Mutating a minibinder against a universal stress protein

The target was a universal stress protein from a Candidatus Methanomethylophilaceae archaeon.

Target sequence: MYKNILVAVDGSENNKPAVRTAVNMAIESGAKLTAVYVENVGYRMAPNVATVNDPMTNAESVFEFIKAESQARGLKVEYKVVIGHPGESIADMTSDYDLVICGSLGRSGLKKAVLGSVSEMITRFSDCPVLIVRK

Starting binder sequence: SEIEEALDRLQEALRKLKRQGATLKEILEIIEDFLENYNPSRISVNPKAIFPFEFDDEEYIFILARER

Here is the predicted structure of the unmutated complex.
């Protein structure tokens, strides 16, 4: 029974089906929905001076679509921003949730699905069930 | 094999439930229950159980960790 859902968000077009799925499930089941964006540390060696983007600014843009989807349907969503490696950071959170929803960077149909490195890490190390949404 | 036949029957049952108006949550609960009951002990270091399916014209992959 899926009462506490985590959705991985990155603001891309490929991520939108996963967001729609998460919002629909949360509404249908009355589940709590948390959206997480993980800021990659590869460009962030120093807090503000060494980077061109504030994590807060990136999060506003990244969450724009899910905020629009959820607000249009009256769904409250909790938002989390984490700095770290996306796959590891999300996998570490999964013990607090009973479903994690993420997009796929893969191609082709169901029998030949290819997972991106983030989705593969989550799938391998998640403590809860994982739902990959394909485009 | 027996497992392949069981999977085929599950897919057919899911199509029937979809036509009857089942939600994605209900579909996942049935898939999860199936995967938990069909834990093949022959695969000793198995990764998580993986089940690709379609619902409402979207493609999904559902992954459930094998419990011990």
């Amino acid at each position: 029974m899926y009462k506490n859902i985590l959705v991985a968000v990155d603001g891309s077009e490929n991520n939108k089906p996963a967001v729609r799925t998460a919002v629909n499930m949360a509404i249908e089941s009355g589940a709590k929905l948390t959206a997480v964006y993980v800021e990659n540390v590869g460009y962030r060696m120093a807090p503000n001076v060494a980077t061109v983007n504030d994590p807060m600014t990136n999060a506003e843009s990244v969450f724009e679509f899910i905020k629009a989807e959820s607000q249009a349907r009256g769904l409250k969503v909790e938002y989390k921003v984490v700095i770290g490696h996306p796959g590891e950071s999300i996998a570490d959170m999964t013990s607090d949730y009973d479903l994690v929803i993420c997009g796929s960077l893969g191609r082709s149909g169901l029998k030949k699905a290819v997972l991106g490195s983030v989705s593969e890490m989550i799938t391998r190390f998640s403590d809860c069930p994982v739902l990959i949404v394909r485009k | 094999s027996e497992i392949e036949e069981a999977l085929d029957r599950l897919q057919e049952a899911l199509r029937k439930l979809k036509r009857q108006g089942a939600t994605l949550k209900e579909i996942l609960e049935i898939i999860e229950d199936f995967l938990e009951n069909y834990n093949p002990s022959r695969i000793s270091v198995n990764p998580k159980a993986i089940f690709p399916f379609e619902f409402d014209d979207e493609e999904y992959i559902f992954i459930l960790a094998r419990e011990r």

All structures and effects on binding described here came from computational prediction, and none was measured in a laboratory.

1. The first candidate carried L28F+K48L. Binder Leu28, in helix 2, lay against target Tyr2, Met25 and Leu131, with a backbone hydrogen bond to Tyr2. Binder Lys48, in a loop, touched target Thr123 and Arg124 and hydrogen-bonded to the backbone of Ser126. The pair was computed to be strongly unfavorable, so the starting sequence remained the working design. No reliable complex emerged, leaving crowding by the larger ring and loss of the lysine's hydrogen bond as untested explanations.

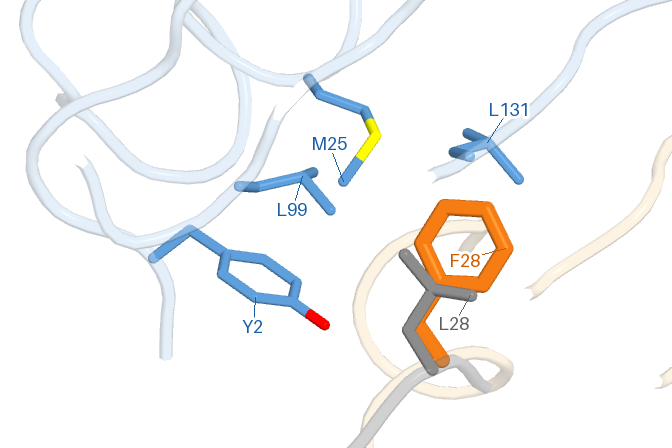
L28F near target Tyr2, Met25 and Leu131, with the old side chain gray, the new one orange and target residues blue. Here and below, any dashes link polar atoms that lie close in one sampled model; the description keeps to bonds found in a majority of the models.

2. K25A+E29V changed binder helix 2, where Lys25 touched target Ser29 and Glu29 only grazed target Met1 and Tyr2. The computed effect was neutral, and the pair was not kept. Ala25 met target Met25, and Val29 settled against target Met1 and Tyr2. Binder Leu28 and Tyr60 lost their hydrogen bonds to the target, however, which may have offset the new packing.

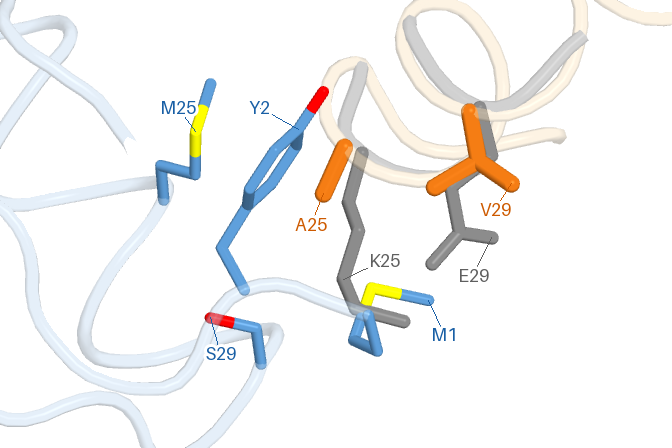
K25A+E29V with target Met1, Tyr2, Met25 and Ser29.

3. Next came L24F+E59L. Binder Leu24, in helix 2, rested on target Met25, while binder Glu59, in strand 2, held target Arg134 through packing, a salt bridge and a backbone hydrogen bond. This candidate was computed to be unfavorable and was dropped. Phe24 reached target Thr21, Met25 and Leu131, but binder Thr23, Lys25 and Leu28 lost interactions, suggesting that the ring displaced the helix. Leu59 gave up only the salt bridge. Neither mutation's share could be isolated.

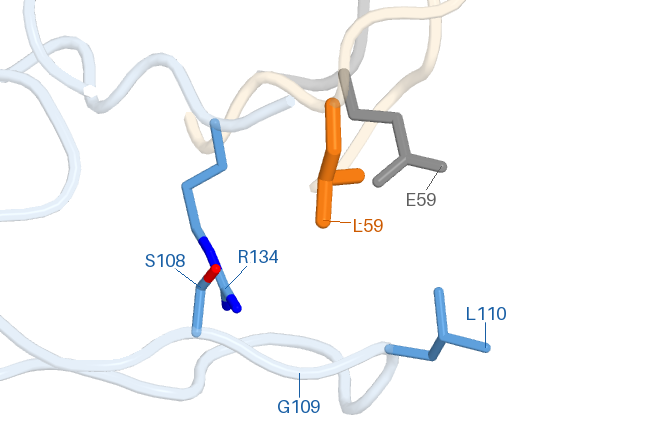
E59L beside target Leu110 and Arg134.

4. L28V+E32Q altered binder Leu28, which sat on target Tyr2, Met25 and Leu131, and Glu32, one helical turn away, which hydrogen-bonded to that tyrosine. Computed to be favorable, this candidate became the working design. Val28 kept the same packing partners without the backbone hydrogen bond, while Gln32 both bonded to and lay against target Tyr2. Binder Ile63 lost its packing with target Val130. A compact hydrophobic residue and a neutral amide may have fitted better around the tyrosine, though the credit belonged to the pair.

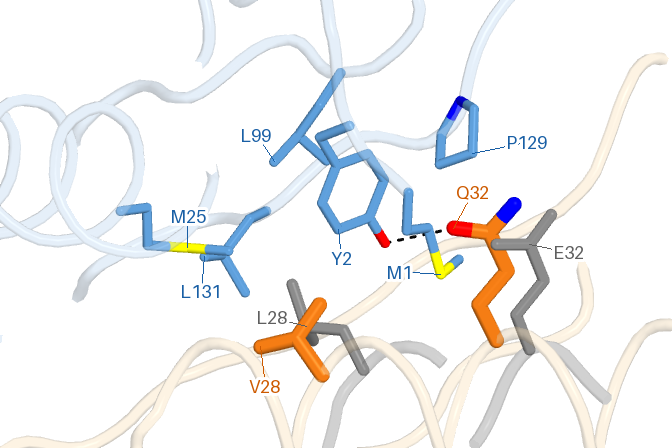
L28V+E32Q among target Tyr2, Met25, Pro129 and Leu131.

5. In K25A+E58I, the binder gave up Lys25, which now touched target Glu28 and Ser29, and Glu58, which lay in strand 2 against target Lys135. The result was computed to be favorable, and both mutations joined the working design. Ala25 preserved packing and a backbone hydrogen bond with target Glu28, neither of which apparently needed a long side chain. Ile58 merely brushed target Val133. These contacts did not explain the gain.

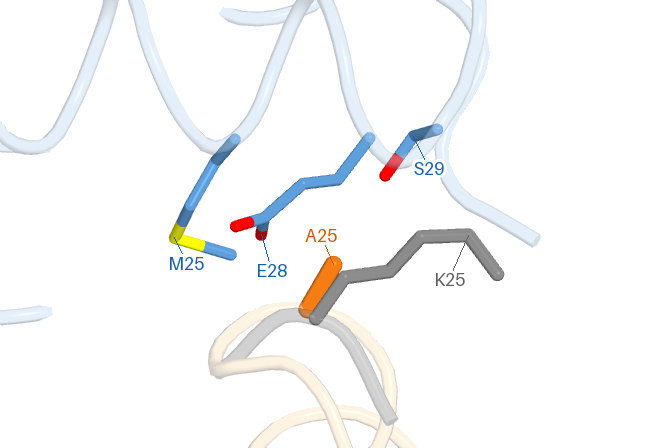
K25A near target Met25, Glu28 and Ser29.

6. T23N+R68Q involved binder loop residues: Thr23 touched target Glu28, and Arg68 had no consistent partner. The prediction was essentially unchanged, and the working design stayed as it was. Asn23 still met target Glu28 and Gln68 remained uninvolved, so one small polar residue seemed to serve as well as another at position 23.

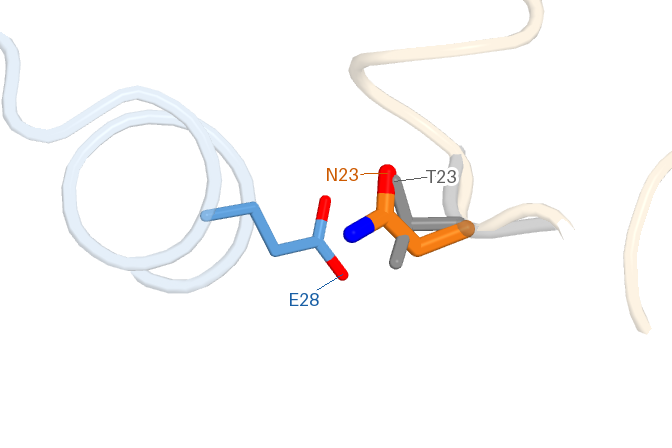
T23N beside target Glu28.

7. I58M+I61D fell in binder strand 2. Ile58 had slight contact with target Val133, while Ile61 lay against target Ile132 and paired with its backbone. The candidate was computed to be neutral and was set aside. Met58 reached target Lys135, and Asp61 retained the contacts with target Ile132 while adding a salt bridge to Arg134. Losses elsewhere, including binder Tyr60's hydrogen bond to target Thr21 and binder Phe62's contact with target Leu131, may have cancelled the gains.

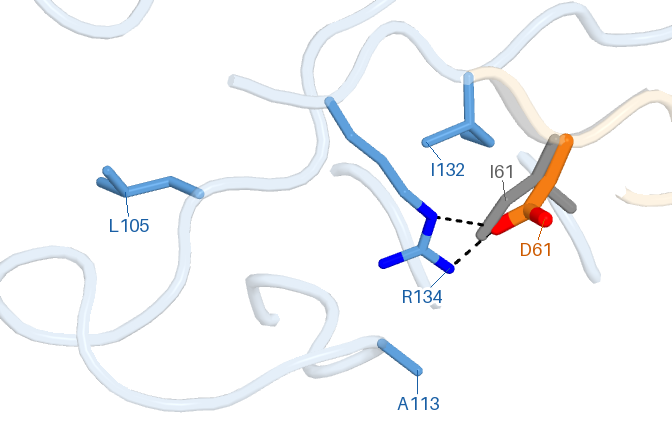
I61D with target Ala113, Ile132 and Arg134.

8. Y38F+I63V changed binder Tyr38, a loop residue without a regular target partner, and Ile63, which touched target Thr123 from strand 2 and paired with the backbone of Val130. Little difference was computed, and neither mutation was retained. Phe38 stayed out of the interface, and Val63 reproduced the isoleucine's contacts, plausibly because both are β-branched and suit a strand. Binder Glu29 gained a hydrogen bond to the backbone of target Met1.

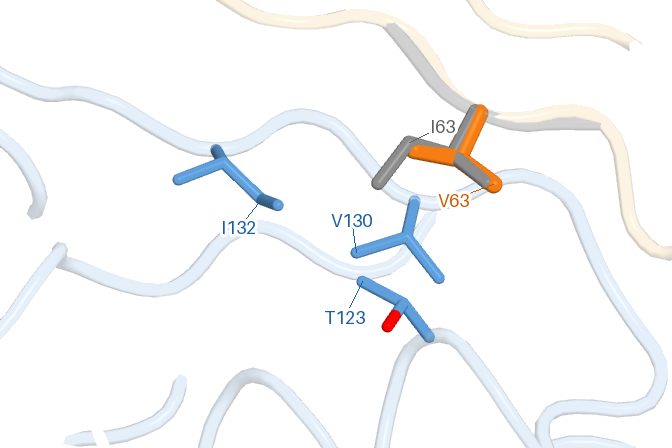
I63V near target Thr123, Val130 and Ile132.

9. F62W+I63W put tryptophans at adjacent binder strand positions. Phe62 had covered target Pro129 and Leu131, and Ile63 had engaged target Thr123 and Val130. The change was computed to be highly unfavorable and was discarded. The binder could not be placed with confidence. Adjacent side chains point to opposite faces of a strand, and excess bulk on either face might have prevented backbone pairing.

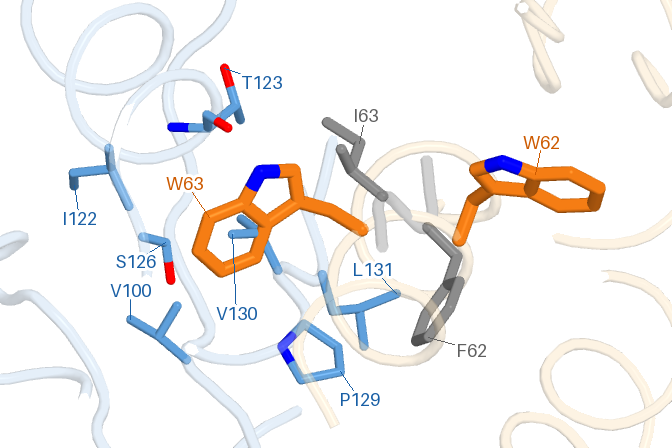
F62W+I63W overlaid on the working design's pose, with target Thr123, Pro129, Val130 and Leu131.

10. E59Y+I63V replaced binder Glu59, the salt-bridge partner of target Arg134, and binder Ile63, next to target Thr123 and Val130. This pair came out neutral in the prediction and was not adopted. Both new residues kept their packing and backbone hydrogen bonds, and binder Glu29 again bonded to target Met1. The salt bridge vanished, suggesting that it was dispensable while the strand stayed paired.

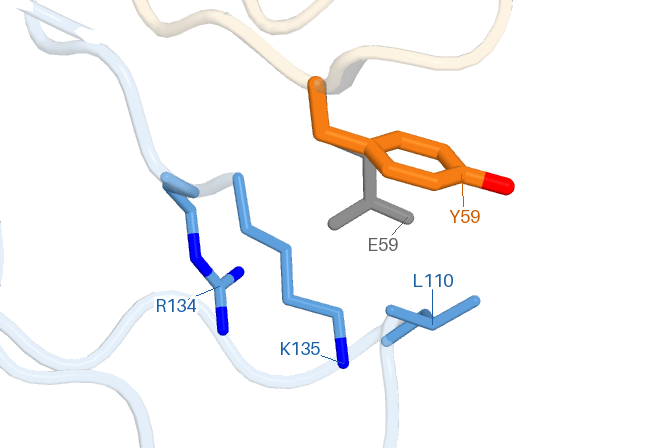
E59Y with target Leu110, Arg134 and Lys135.

11. The mutations E29Q+R66E followed. Binder Glu29 touched target Met1 and Tyr2 and hydrogen-bonded to the latter's backbone, whereas binder Arg66, in a loop, made no lasting contact. With a neutral computed outcome, the working design stood. Gln29 touched only target Met1 and Glu66 found no partner, so the link from position 29 to the tyrosine probably contributed little.

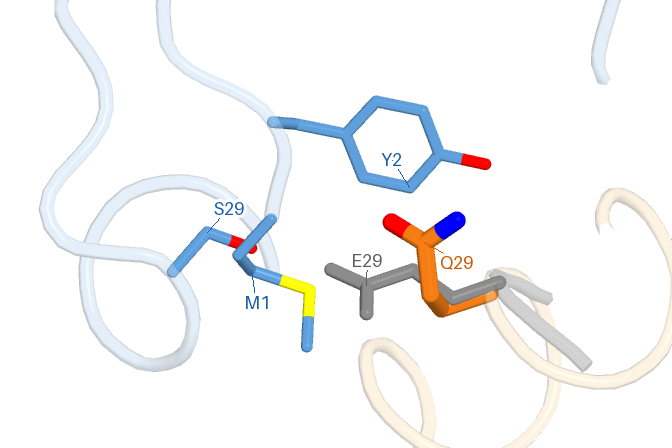
E29Q near target Met1, Tyr2 and Ser29.

12. E59V+Y60F changed binder Glu59, paired with target Arg134, and binder Tyr60, which lay across target Thr21, Leu131 and Val133 and hydrogen-bonded to Thr21. The candidate was computed to be strongly unfavorable and was rejected. Val59 only skimmed target Ile132, and Phe60 scarcely reached target Leu131 and Ile132. Binder Glu29 and Phe53 also lost packing. The tyrosine hydroxyl may have helped position the strand, but the valine could also have been responsible.

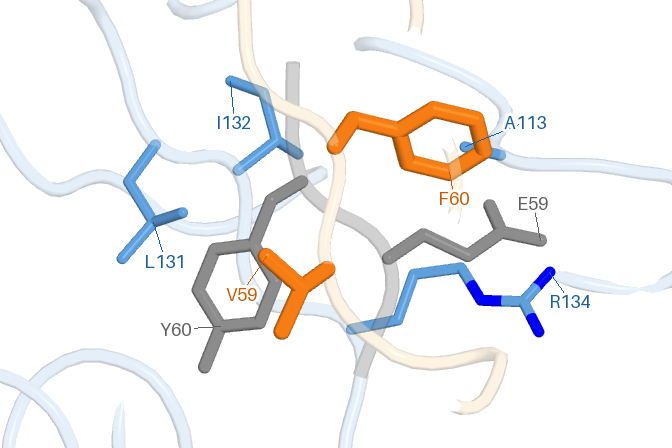
E59V+Y60F with the old binder overlaid on the new pose, near target Leu131, Ile132 and Arg134.

13. V28R+E59R introduced arginines at binder Val28, which contacted target Tyr2, Met25 and Leu131, and at binder Glu59, opposite target Arg134. A large unfavorable effect was computed, and the pair went no further. There was no dependable bound structure to inspect. Plausibly, Arg28 forced a long charged side chain into a hydrophobic patch, Arg59 repelled the target arginine, or both.

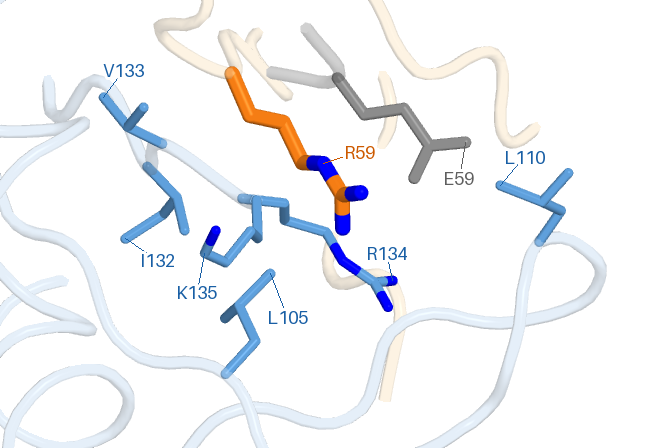
E59R overlaid on the working design's pose, with target Leu110, Arg134 and Lys135.

14. Y60I+F62I exchanged aromatic residues on one face of binder strand 2. Tyr60 had met target Thr21, Leu131 and Val133, and Phe62 had met target Pro129 and Leu131. The exchange was computed to be very unfavorable and was not kept. No trustworthy arrangement of the chains was predicted. Since isoleucine is hydrophobic and suits strands, the rings' reach and broad surfaces were probably what went missing.

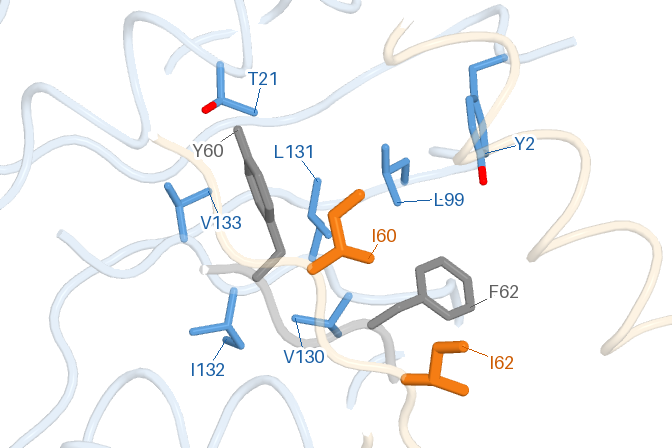
Y60I+F62I overlaid on the working design's pose, with target Thr21, Leu131 and Val133.

15. I61N+L64G replaced binder Ile61, which packed and paired with target Ile132, and binder Leu64, a loop residue in faint contact with target Pro129. The pair was computed to be unfavorable, leaving the working design in place. Asn61 kept the backbone bond but leaned on target Arg134 instead of Ile132, without the salt bridge that aspartate had made. Gly64 remained marginal. Lost packing or glycine's flexibility may have outweighed new contacts from binder Glu29, Gln32 and Ile63.

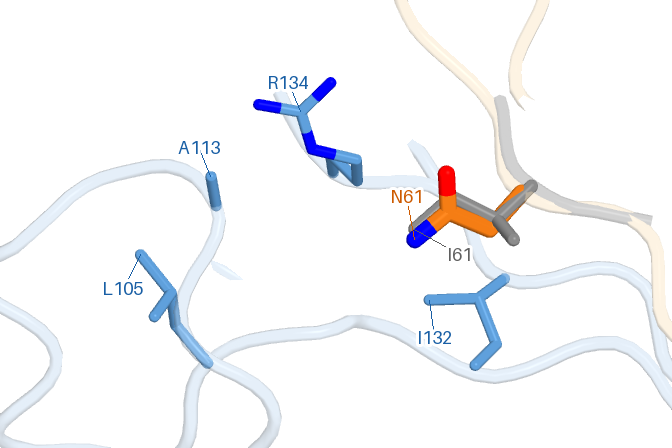
I61N beside target Ala113, Ile132 and Arg134.

16. E29P+E59D altered binder Glu29, beside target Met1 and Tyr2, and shortened binder Glu59, the partner of target Arg134. The computed result was about even, and neither mutation was carried forward. Pro29 touched target Tyr2, while Asp59 kept packing and backbone pairing but no salt bridge. Binder Val28 left target Leu131, perhaps balanced by binder Gln32 reaching target Pro129 and binder Lys48 reaching target Thr123.

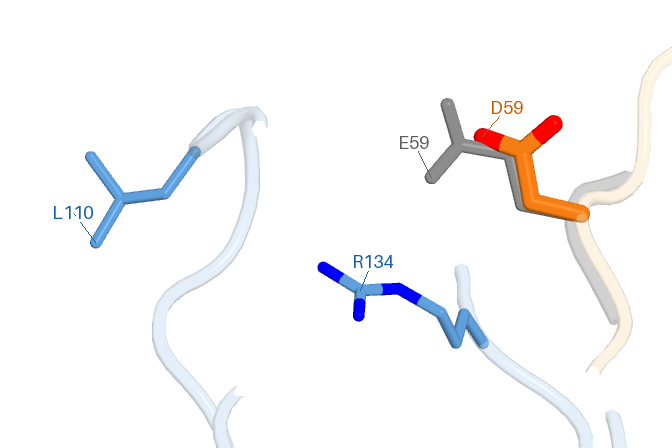
E59D with target Leu110 and Arg134.

17. A25L+A65P changed binder Ala25, which contacted target Glu28, and the binder loop residue Ala65, which touched target Asp127 and Cys128. This candidate was computed to be neutral and was passed over. Leu25 spread across target Tyr2, Glu28 and Ser29 but lost the backbone hydrogen bond, while Pro65 added target Pro129. Broader contact at these margins apparently offered no net benefit.

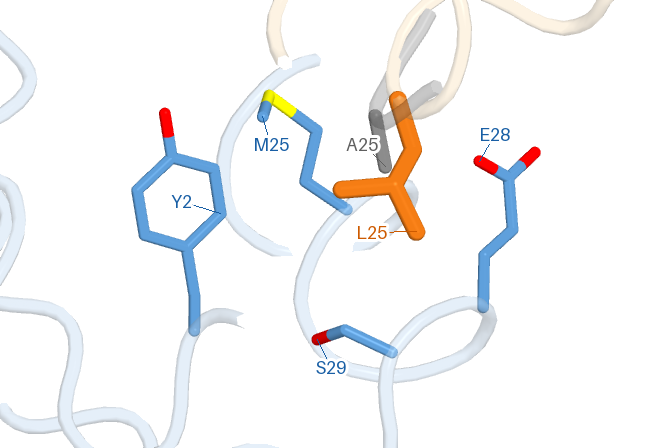
A25L among target Tyr2, Met25, Glu28 and Ser29.

18. E5K+I63V reversed the charge of binder Glu5, which lay in helix 1 without a stable target contact, and trimmed binder Ile63 beside target Thr123 and Val130. No clear change was computed, so the working design was retained. Lys5 found no partner, Val63 preserved the existing contacts, and binder Glu29 bonded to the backbone of target Met1. The charge at position 5 seemed unimportant.

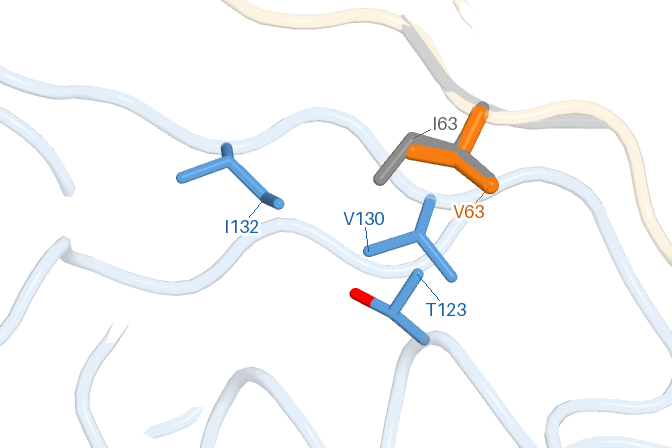
I63V with target Thr123, Val130 and Ile132.

19. R42N+I63V combined a mutation at binder Arg42, a helix 3 residue outside the interface, with the same trimming of Ile63 next to target Thr123 and Val130. The pair was computed to be neutral and was not taken up. Asn42 stayed uninvolved and Val63 held its contacts. The bond from binder Glu29 to target Met1 appeared, as in every candidate containing I63V, again without evident benefit.

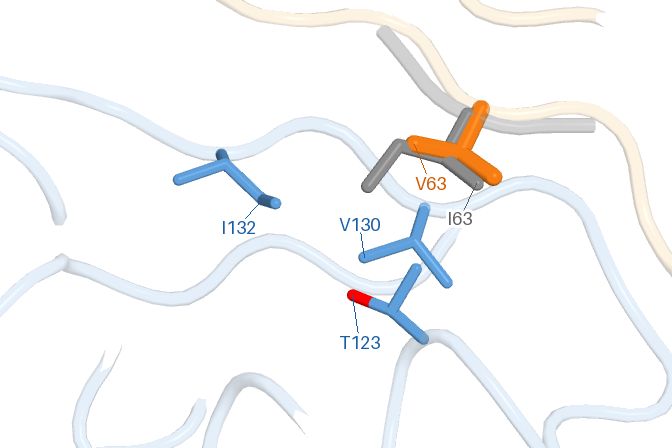
I63V alongside target Thr123, Val130 and Ile132.

The best design overall was candidate 5, which carried K25A+L28V+E32Q+E58I. It was computed to be far more favorable than the start, and its interface was predicted with confidence.

Final binder sequence: SEIEEALDRLQEALRKLKRQGATLAEIVEIIQDFLENYNPSRISVNPKAIFPFEFDDIEYIFILARER

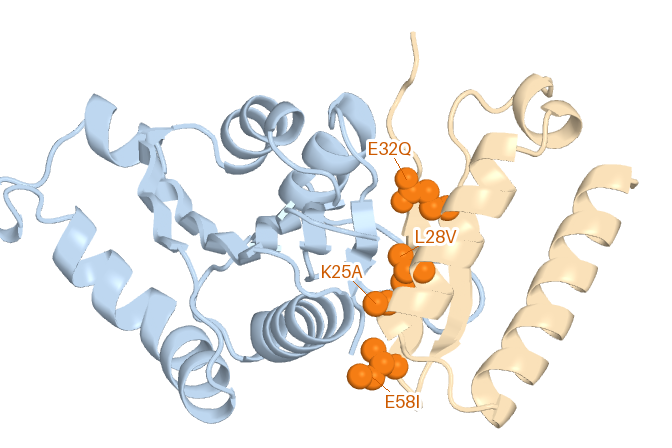
The whole final complex, with the target pale blue, the binder pale orange and side chains that differ from the start as orange spheres.

The predictions favored a binder whose strand paired through the backbones of positions 59, 61 and 63 with target Arg134, Ile132 and Val130. Between them, aromatic binder Tyr60 and Phe62 covered the surface around target Leu131, assisted by binder Phe53. Position 63 suited isoleucine or valine. Position 59 tolerated tyrosine or aspartate without a salt bridge, and position 61 accepted isoleucine or aspartate, both of which stayed against target Ile132.

On binder helix 2, the predictions favored modestly sized hydrophobic residues, with Leu24 on target Met25 and Val28 against target Tyr2, Met25 and Leu131. A neutral hydrogen-bonding Gln32 suited target Tyr2, and alanine sufficed at binder position 25. Binder positions 23, 29 and 65 were permissive, and candidates with mutations outside the interface brought no computed gain.

The changes to avoid, each seen only within an unfavorable pair, were larger rings at binder positions 24, 28, 62 and 63, arginine at 28 and 59, and loss of the aromatic residues at 60 and 62. E59V+Y60F and I61N+L64G were also disfavored, and K48L and E59L remained suspect. Overall, predicted binding appeared to depend more on keeping the strand paired and its rings seated than on adding contacts at the edges.